# A nanobody against a Rhodanobacteraceae diguanylate cyclase

The surface this nanobody covers on its target, a diguanylate cyclase from Rhodanobacteraceae, is mostly a helix face bearing aliphatic, aromatic and charged side chains. Beside it lie a short loop and acidic residues on neighbouring strands. None of these nanobodies has been made or assayed, so all structures and binding effects are predictions.

Target: MADHRDLGGSVFVAELERAQAEATTLRSPLSLLVIDIDHFKQINDQHGHAIGDRCLIGFSEQLRHVFAGLGELPARLGGEEFAVLLPGHREAQATLRAEAFRVGLAAAAVVPELPELRIRVSIGVAEFTPERHTGNDAFLIEADRALYRAKYEGRDRVCPASMSRT

Starting nanobody: DVQLVESGGGLVQPGGSLRLSCAASGDIDRFSLMGWYRQAPGKQRELVATISMRGFTDYADSVKGRFTISRDNAKNTVYLQMNSLRPEDTAVYYCNAVEPVGPGEEEEYWGQGTLVTVSS

Co-folded model of the target and the binder:
Amino acid sequence: MADHRDLGGSVFVAELERAQAEATTLRSPLSLLVIDIDHFKQINDQHGHAIGDRCLIGFSEQLRHVFAGLGELPARLGGEEFAVLLPGHREAQATLRAEAFRVGLAAAAVVPELPELRIRVSIGVAEFTPERHTGNDAFLIEADRALYRAKYEGRDRVCPASMSRT
Amino acid sequence: DVQLVESGGGLVQPGGSLRLSCAASGDIDRFSLMGWYRQAPGKQRELVATISMRGFTDYADSVKGRFTISRDNAKNTVYLQMNSLRPEDTAVYYCNAVEPVGPGEEEEYWGQGTLVTVSS
């Protein structure tokens, strides 16, 4: 039986919809991280695609290790693009989890054969708000805009969506 | 400076289809969000559809299942495919794009609009 926690984009979107419905019903917090590996093309260019693939594997293992709590769902959306669904988290809590992951990743040797290779990420964080997130992917879009801001501001950082809402 | 130019509007019968295009003067991967809005005579402008940098889409309830937003980064163009058109879809359709320009600041860009008329 397939575990929905590591499934592709369409299954992730279905789980996201279910989690939103549950959060609405239970009046419980729900947050989302969207994550890109910074400069992944440069890793491939400098070390070759075999090392790049090893980076994606090591990154995925780190992501699953850190986000292993009940109901937490890390997912790969494609290429170097990832997401984490965080039930029970408000934006501030999710931001702290994202920062801890970013810092820990930068200190980890995700490719043991190349211990000097460190991975940096940009992360967008959004909190589900039923009043604003009535469409299919409105929640994802808000997190993605926050990720774009993280990249715009210099990468290697976490940006919460509330930073842009004024 | 960014320019957005809409095209593809026109007169169409109910049940028909149109495809709107929004061509940007620069790379659209600079925008955190692009979208389509519409304004019917005597009404407030309303959101129709949005698309994020990574391709996530959202739609107003009134157009779900009938309209599809998409982007082509190579052509710096965002599209709105409108199917099963109804008289209430009659409006001027505007392209919109948003980009960060400073701490907590965003700039919005608007096209001049393209008229869609759905009438028998």

Numbering is sequential along each chain. Residues belong to the nanobody unless marked as the target's. Each step is compared with the reference, the best design so far.

## The three CDR loops

Step 1. Does p.Ser52Tyr/p.Met53Thr bind less or more avidly than the reference?

Prediction: far less avidly. In the reference's CDR2, Ser52 sits against target Ile141 and hydrogen-bonds to target Asp144, while Met53 rests on target Tyr148. The variant cannot be placed reliably. Tyrosine may crowd the serine's niche, but either replacement could be responsible.

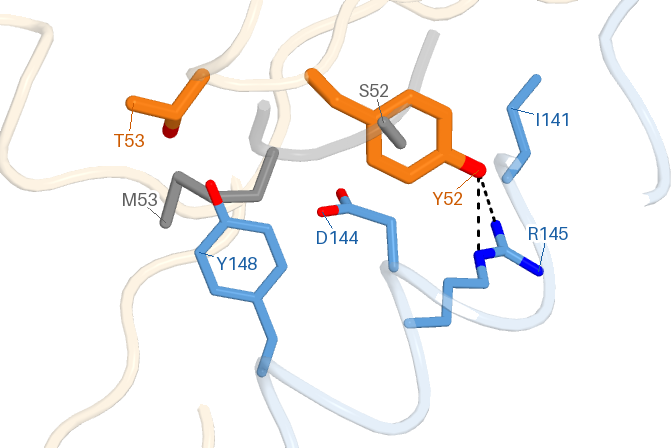
p.Ser52Tyr/p.Met53Thr near target Asp144 and Tyr148, with old side chains gray, new ones orange and target residues blue. Dashes in these pictures mark polar contacts in a single prediction; the text counts only contacts that most of the models share.

Step 2. Is p.Phe31Leu/p.Gly104Lys likely to harm binding?

Prediction: yes, severely. Phe31 in CDR1 only grazes target Tyr148, and Gly104 in CDR3 brushes target Arg149, Met163 and Thr166. Such faint contacts do not explain why the variant lacks a credible binding mode; altered loop shape might.

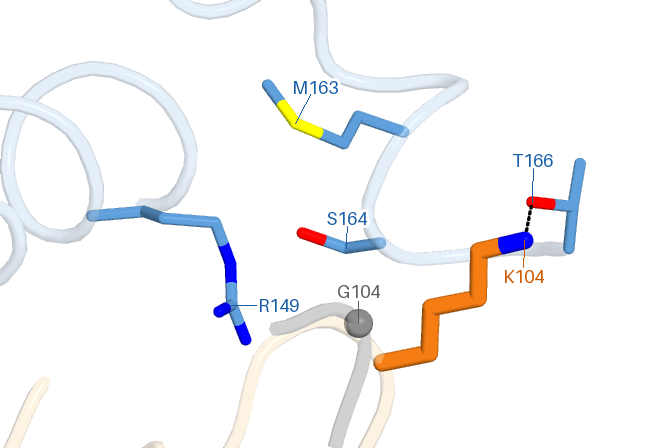
p.Gly104Lys near target Arg149, Met163 and Thr166.

Step 3. Does p.Leu33Asp/p.Phe56Arg hold onto the target as well as before?

Prediction: no, far less well. Leu33 in CDR1 leans on target Arg145, and Phe56 in CDR2 covers target Leu140 and Asp144. No dependable complex emerges, perhaps because charged groups are costly to bury where nonpolar ones sat.

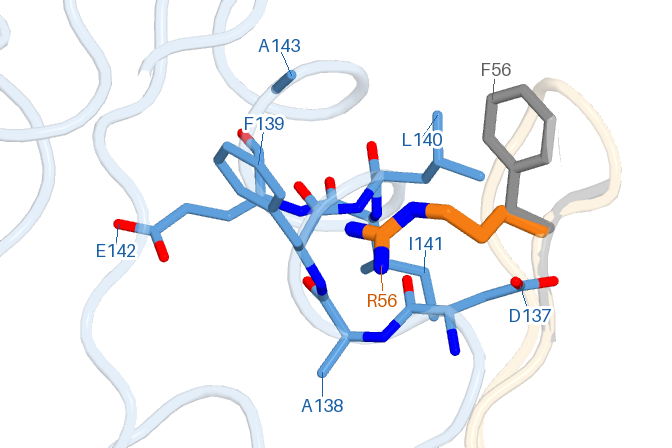
p.Phe56Arg, laid onto the earlier design's pose, near target Leu140 and Ile141.

Step 4. Is p.Phe31Tyr/p.Ser32Gln worth pursuing for binding?

Prediction: no, it binds worse. Both CDR1 positions adjoin target Tyr148, with Ser32 making the closer contact. The variant's placement is uncertain, so contacts cannot say which replacement hurts.

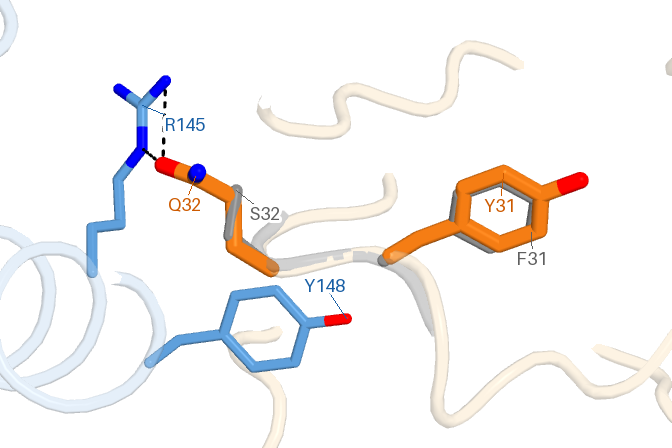
p.Phe31Tyr/p.Ser32Gln near target Arg145 and Tyr148.

Step 5. Is binding preserved, improved or reduced following p.Asp29Asn/p.Asp58Asn?

Prediction: roughly preserved. Position 29 in CDR1 goes from skimming target Tyr148 to a backbone hydrogen bond with it. In CDR2, Asn58 keeps the aspartate's contact with target Gly135 and its bond to the target Asn136 backbone, but leaves target Ala138. Neither charge seems essential, and the reference stays.

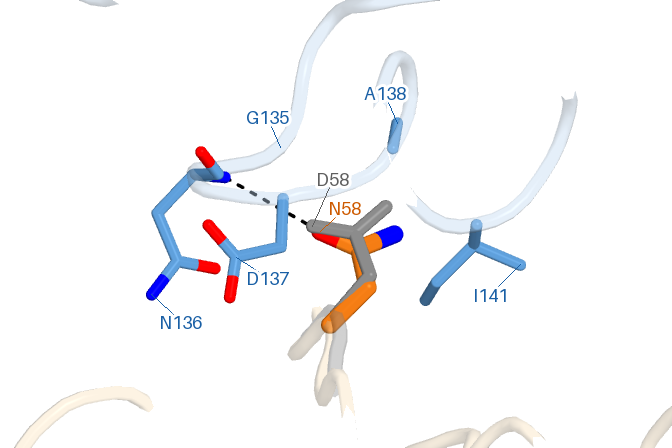
p.Asp58Asn near target Gly135, Asn136 and Ala138.

## The acidic patch and its surroundings

Step 6. How would you characterise the effect of p.Arg54Asn on binding?

Prediction: about neutral. Arg54 in CDR2 forms salt bridges with target Asp36, Glu81 and Asp144 and touches target Leu147. Asparagine gives these up, yet still lies against target Glu81 and hydrogen-bonds to target Asp144 through both backbone and side chain. Neutral hydrogen bonding apparently suffices, though the reference keeps arginine.

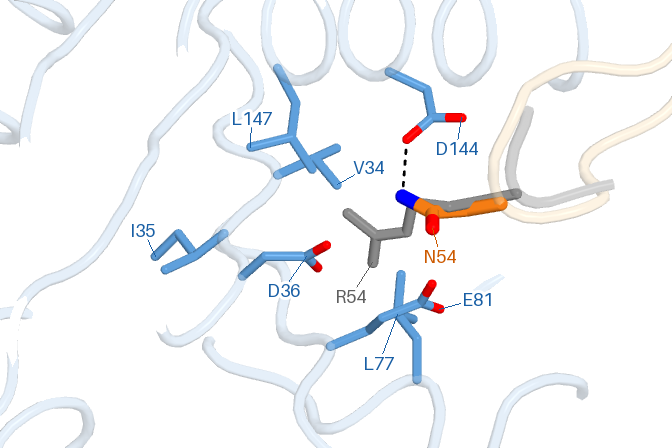
p.Arg54Asn near target Asp36, Glu81 and Asp144.

Step 7. Does p.Arg54Val bind less or more avidly?

Prediction: far less avidly, with no trustworthy pose. Unlike arginine or asparagine, valine's side chain offers the target's carboxylates no hydrogen bond, which suggests that this patch needs a polar partner.

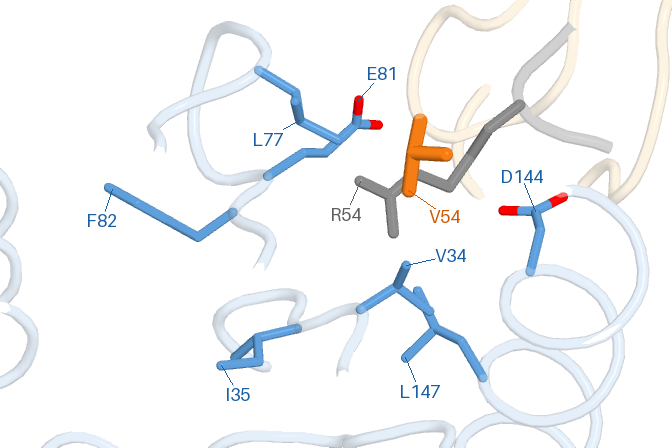
p.Arg54Val near target Glu81, Asp144 and Leu147.

Step 8. Is p.Ser32Tyr likely to be harmful?

Prediction: yes, binding weakens. A phenol ring replaces the small serine lying against target Tyr148. The resulting complex is too uncertain to reveal the cause.

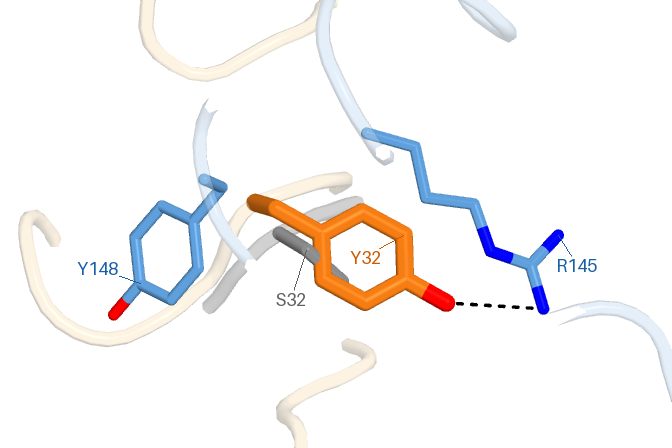
p.Ser32Tyr near target Arg145 and Tyr148.

Step 9. Does p.Phe56Tyr hold on as well as the reference?

Prediction: yes, about as well. Either ring covers target Leu140 and Asp144, and the hydroxyl finds no new partner. Phe56 stays in the reference.

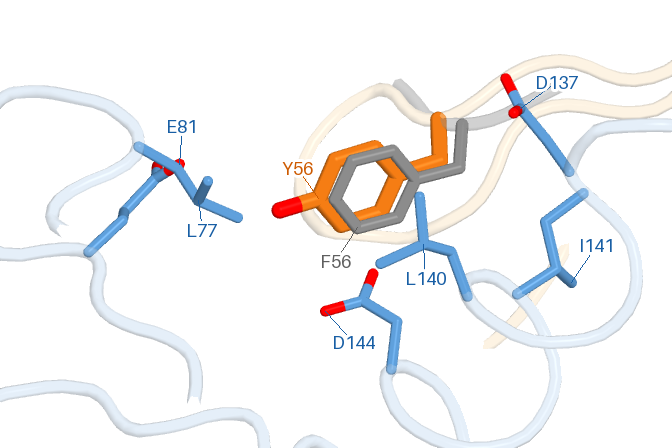
p.Phe56Tyr near target Leu140 and Asp144.

## The two ends of the helix

Step 10. Is p.Gly104Phe worth pursuing?

Prediction: no, it binds far worse and has no convincing placement. Gly104 hardly meets the target, yet both variants that replace it fare badly. CDR3 may need glycine's flexibility or small size here.

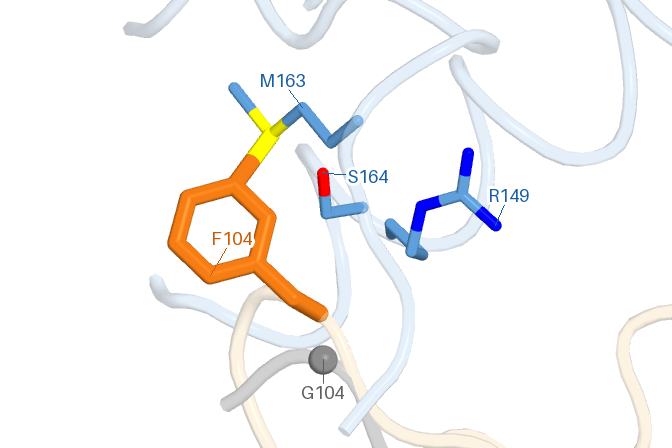
p.Gly104Phe near target Arg149 and Met163.

Step 11. Is binding preserved, improved or reduced following p.Pro100Glu?

Prediction: reduced. Pro100 in CDR3 nestles against target Tyr148 and Tyr152, whereas the variant's position is unresolved. A carboxylate is probably a poor companion for these rings.

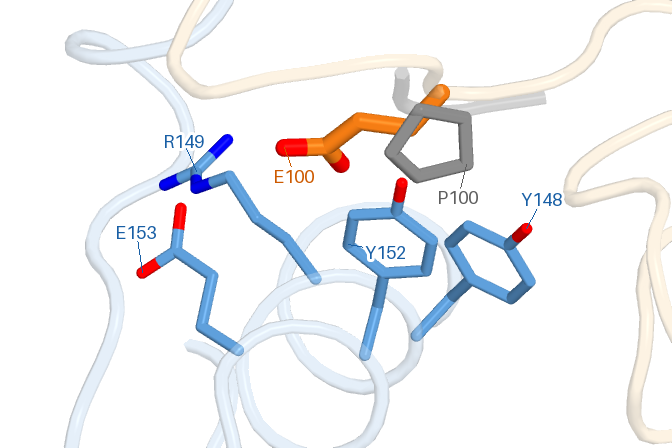
p.Pro100Glu near target Tyr148 and Tyr152.

Step 12. What is the effect of p.Asp29Phe/p.Met53Tyr on binding?

Prediction: essentially neutral. Phe29 gains a backbone hydrogen bond to target Tyr148. Tyr53 keeps methionine's contact with that ring, reaches target Asp144 and hydrogen-bonds to target Lys151. The extra contacts bring no clear benefit, and neither replacement is kept.

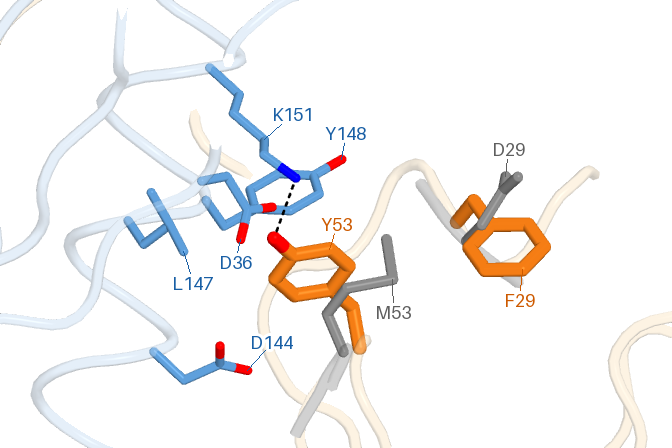
p.Asp29Phe/p.Met53Tyr near target Asp144, Tyr148 and Lys151.

Step 13. Does p.Phe56Trp/p.Thr57Lys bind less or more avidly?

Prediction: more avidly. Trp56 retains target Leu140 and Asp144 and extends to target Asp137. Where Thr57 barely reaches the target, Lys57 hydrogen-bonds to that same aspartate through its backbone. The pair seems to anchor CDR2 on the loop preceding the helix, though their shares cannot be separated. Both enter the reference.

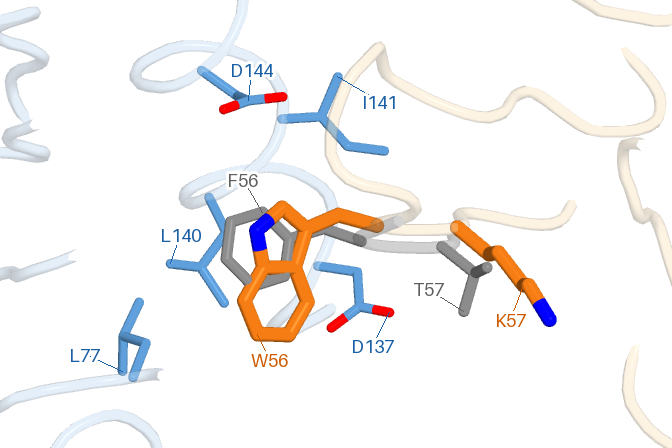
p.Phe56Trp/p.Thr57Lys near target Asp137, Leu140 and Asp144.

## Around target Tyr148

Step 14. Is p.Ser32Trp/p.Pro100Met likely to harm binding?

Prediction: no, it is beneficial. Trp32 adds target Arg145 to serine's contact with target Tyr148. Met100 keeps both target tyrosines and adds target Arg145 and Arg149, while the backbones of Val101 and Gly102 bond to target Tyr152.

Asp29, Leu33 and Ser52 lose contacts with target Tyr148, Arg145 and Ile141, respectively, but broader coverage of the helix plausibly outweighs this. Both replacements are carried forward.

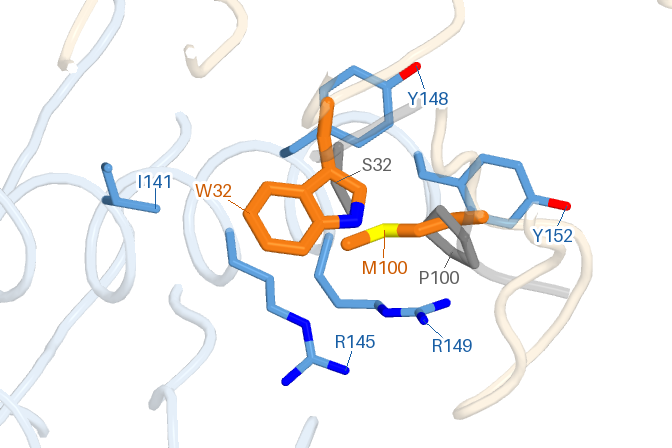
p.Ser32Trp/p.Pro100Met near target Arg145, Tyr148, Arg149 and Tyr152.

Step 15. Does p.Met100Ile hold on as well as this reference?

Prediction: no, less well. Isoleucine still meets target Tyr148, Arg149 and Tyr152 but misses target Arg145. Gly102 loses its bond to target Tyr152, although Asp58 gains contact with target Gly135. Methionine's unbranched reach seems to matter beyond hydrophobicity alone.

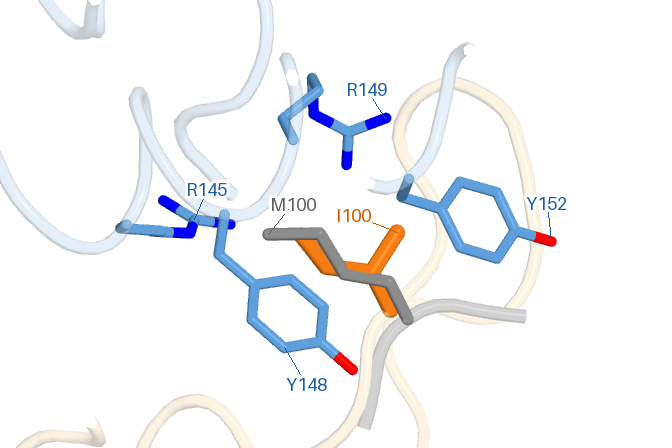
p.Met100Ile near target Arg145, Tyr148, Arg149 and Tyr152.

Step 16. Is p.Trp32Tyr/p.Val101Thr worth pursuing?

Prediction: no, it binds worse. Tyr32 still lies against target Arg145 and Tyr148, even hydrogen-bonding to the arginine, but Thr101 loses valine's backbone bond to target Tyr152. The smaller ring, the lost bond or both could be the cause.

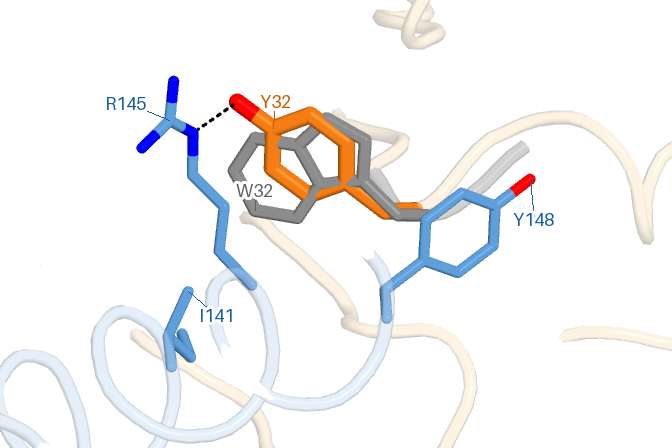
p.Trp32Tyr near target Ile141, Arg145 and Tyr148.

Step 17. Is binding preserved, improved or reduced following p.Asp29Tyr/p.Met100Asp?

Prediction: reduced. Position 29 remains marginal. Asp100 forms salt bridges with target Arg145 and Arg149, and Ser52 regains target Ile141. However, of methionine's packing partners only target Tyr148 remains, and Val101 and Gly102 lose their bonds to target Tyr152. Together with step 11, this suggests that charge pairing cannot replace nonpolar coverage here.

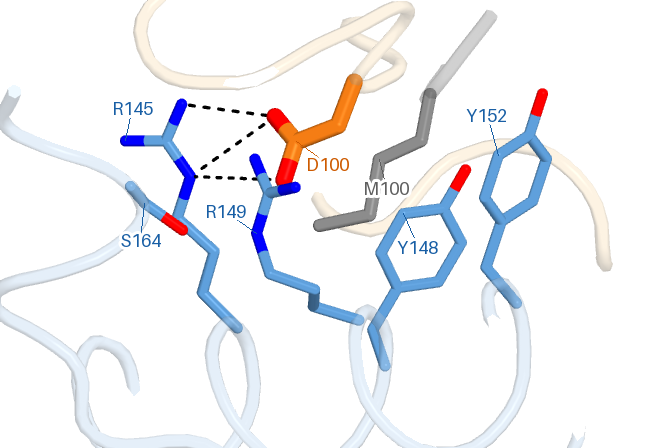
p.Met100Asp near target Arg145, Tyr148, Arg149 and Tyr152.

Step 18. How would you characterise the effect of p.Met53Phe?

Prediction: strongly favourable. Where methionine rests only on target Tyr148, phenylalanine also reaches target Asp144 and Leu147, probably filling the space between them more snugly. Asp29 and Asp58 gain hydrogen bonds to target Tyr148 and Asn136, respectively, while Val101 and Gly102 lose theirs to target Tyr152, so those last bonds appear dispensable.

Tyr53 in step 12 brings no such predicted gain, but its different background and partner replacement prevent blaming the hydroxyl. Phe53 joins the reference.

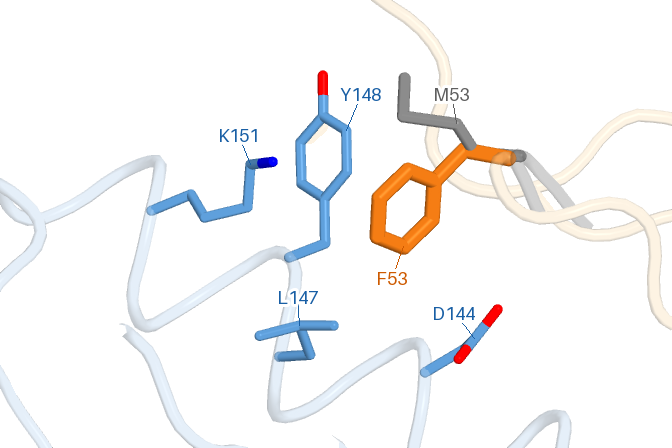
p.Met53Phe near target Asp144, Leu147 and Tyr148.

## The whole interface

The best design carries p.Ser32Trp/p.Met53Phe/p.Phe56Trp/p.Thr57Lys/p.Pro100Met. Its interface is modelled with confidence, and it is predicted to bind far better than the starting nanobody.

Final nanobody: DVQLVESGGGLVQPGGSLRLSCAASGDIDRFWLMGWYRQAPGKQRELVATISFRGWKDYADSVKGRFTISRDNAKNTVYLQMNSLRPEDTAVYYCNAVEMVGPGEEEEYWGQGTLVTVSS

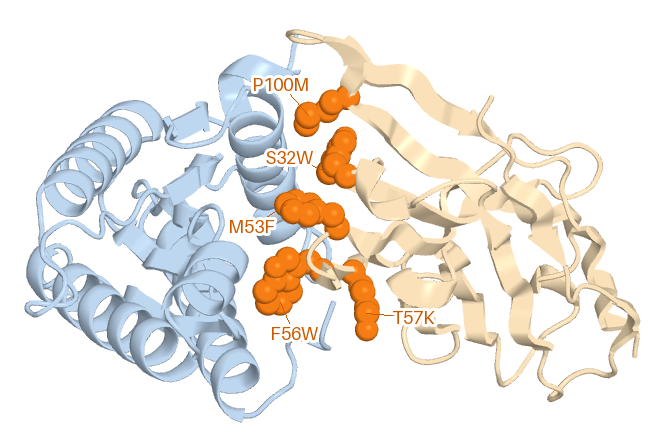
The final complex, with the target pale blue, the nanobody pale orange and side chains that differ from the start as orange spheres.

The predictions favour surrounding target Tyr148 with large nonpolar side chains: phenylalanine at 53, which also reaches target Leu147, and tryptophan at 32 paired with methionine at 100, which also cover target Arg145. Near target Asp137 and Leu140, they favour tryptophan at 56 together with lysine at 57.

Polar anchors complete the site. Position 54 appears to need a hydrogen-bond donor, arginine or asparagine, facing the target's acidic patch. Ser52 bonds to target Asp144, and Glu106 pairs with target Arg145, although Glu106 is never varied.

The predictions disfavour valine at 54, acidic residues or isoleucine at 100, tyrosine at 32 and replacing Gly104. Evidence against bulk at 52, charge at 33 or 56 and changes at 31 is less certain, because it comes from paired replacements. Added hydrogen bonds or salt bridges do not by themselves improve predicted binding; the gains come with broader, close-fitting coverage of the helix and its neighbouring loop.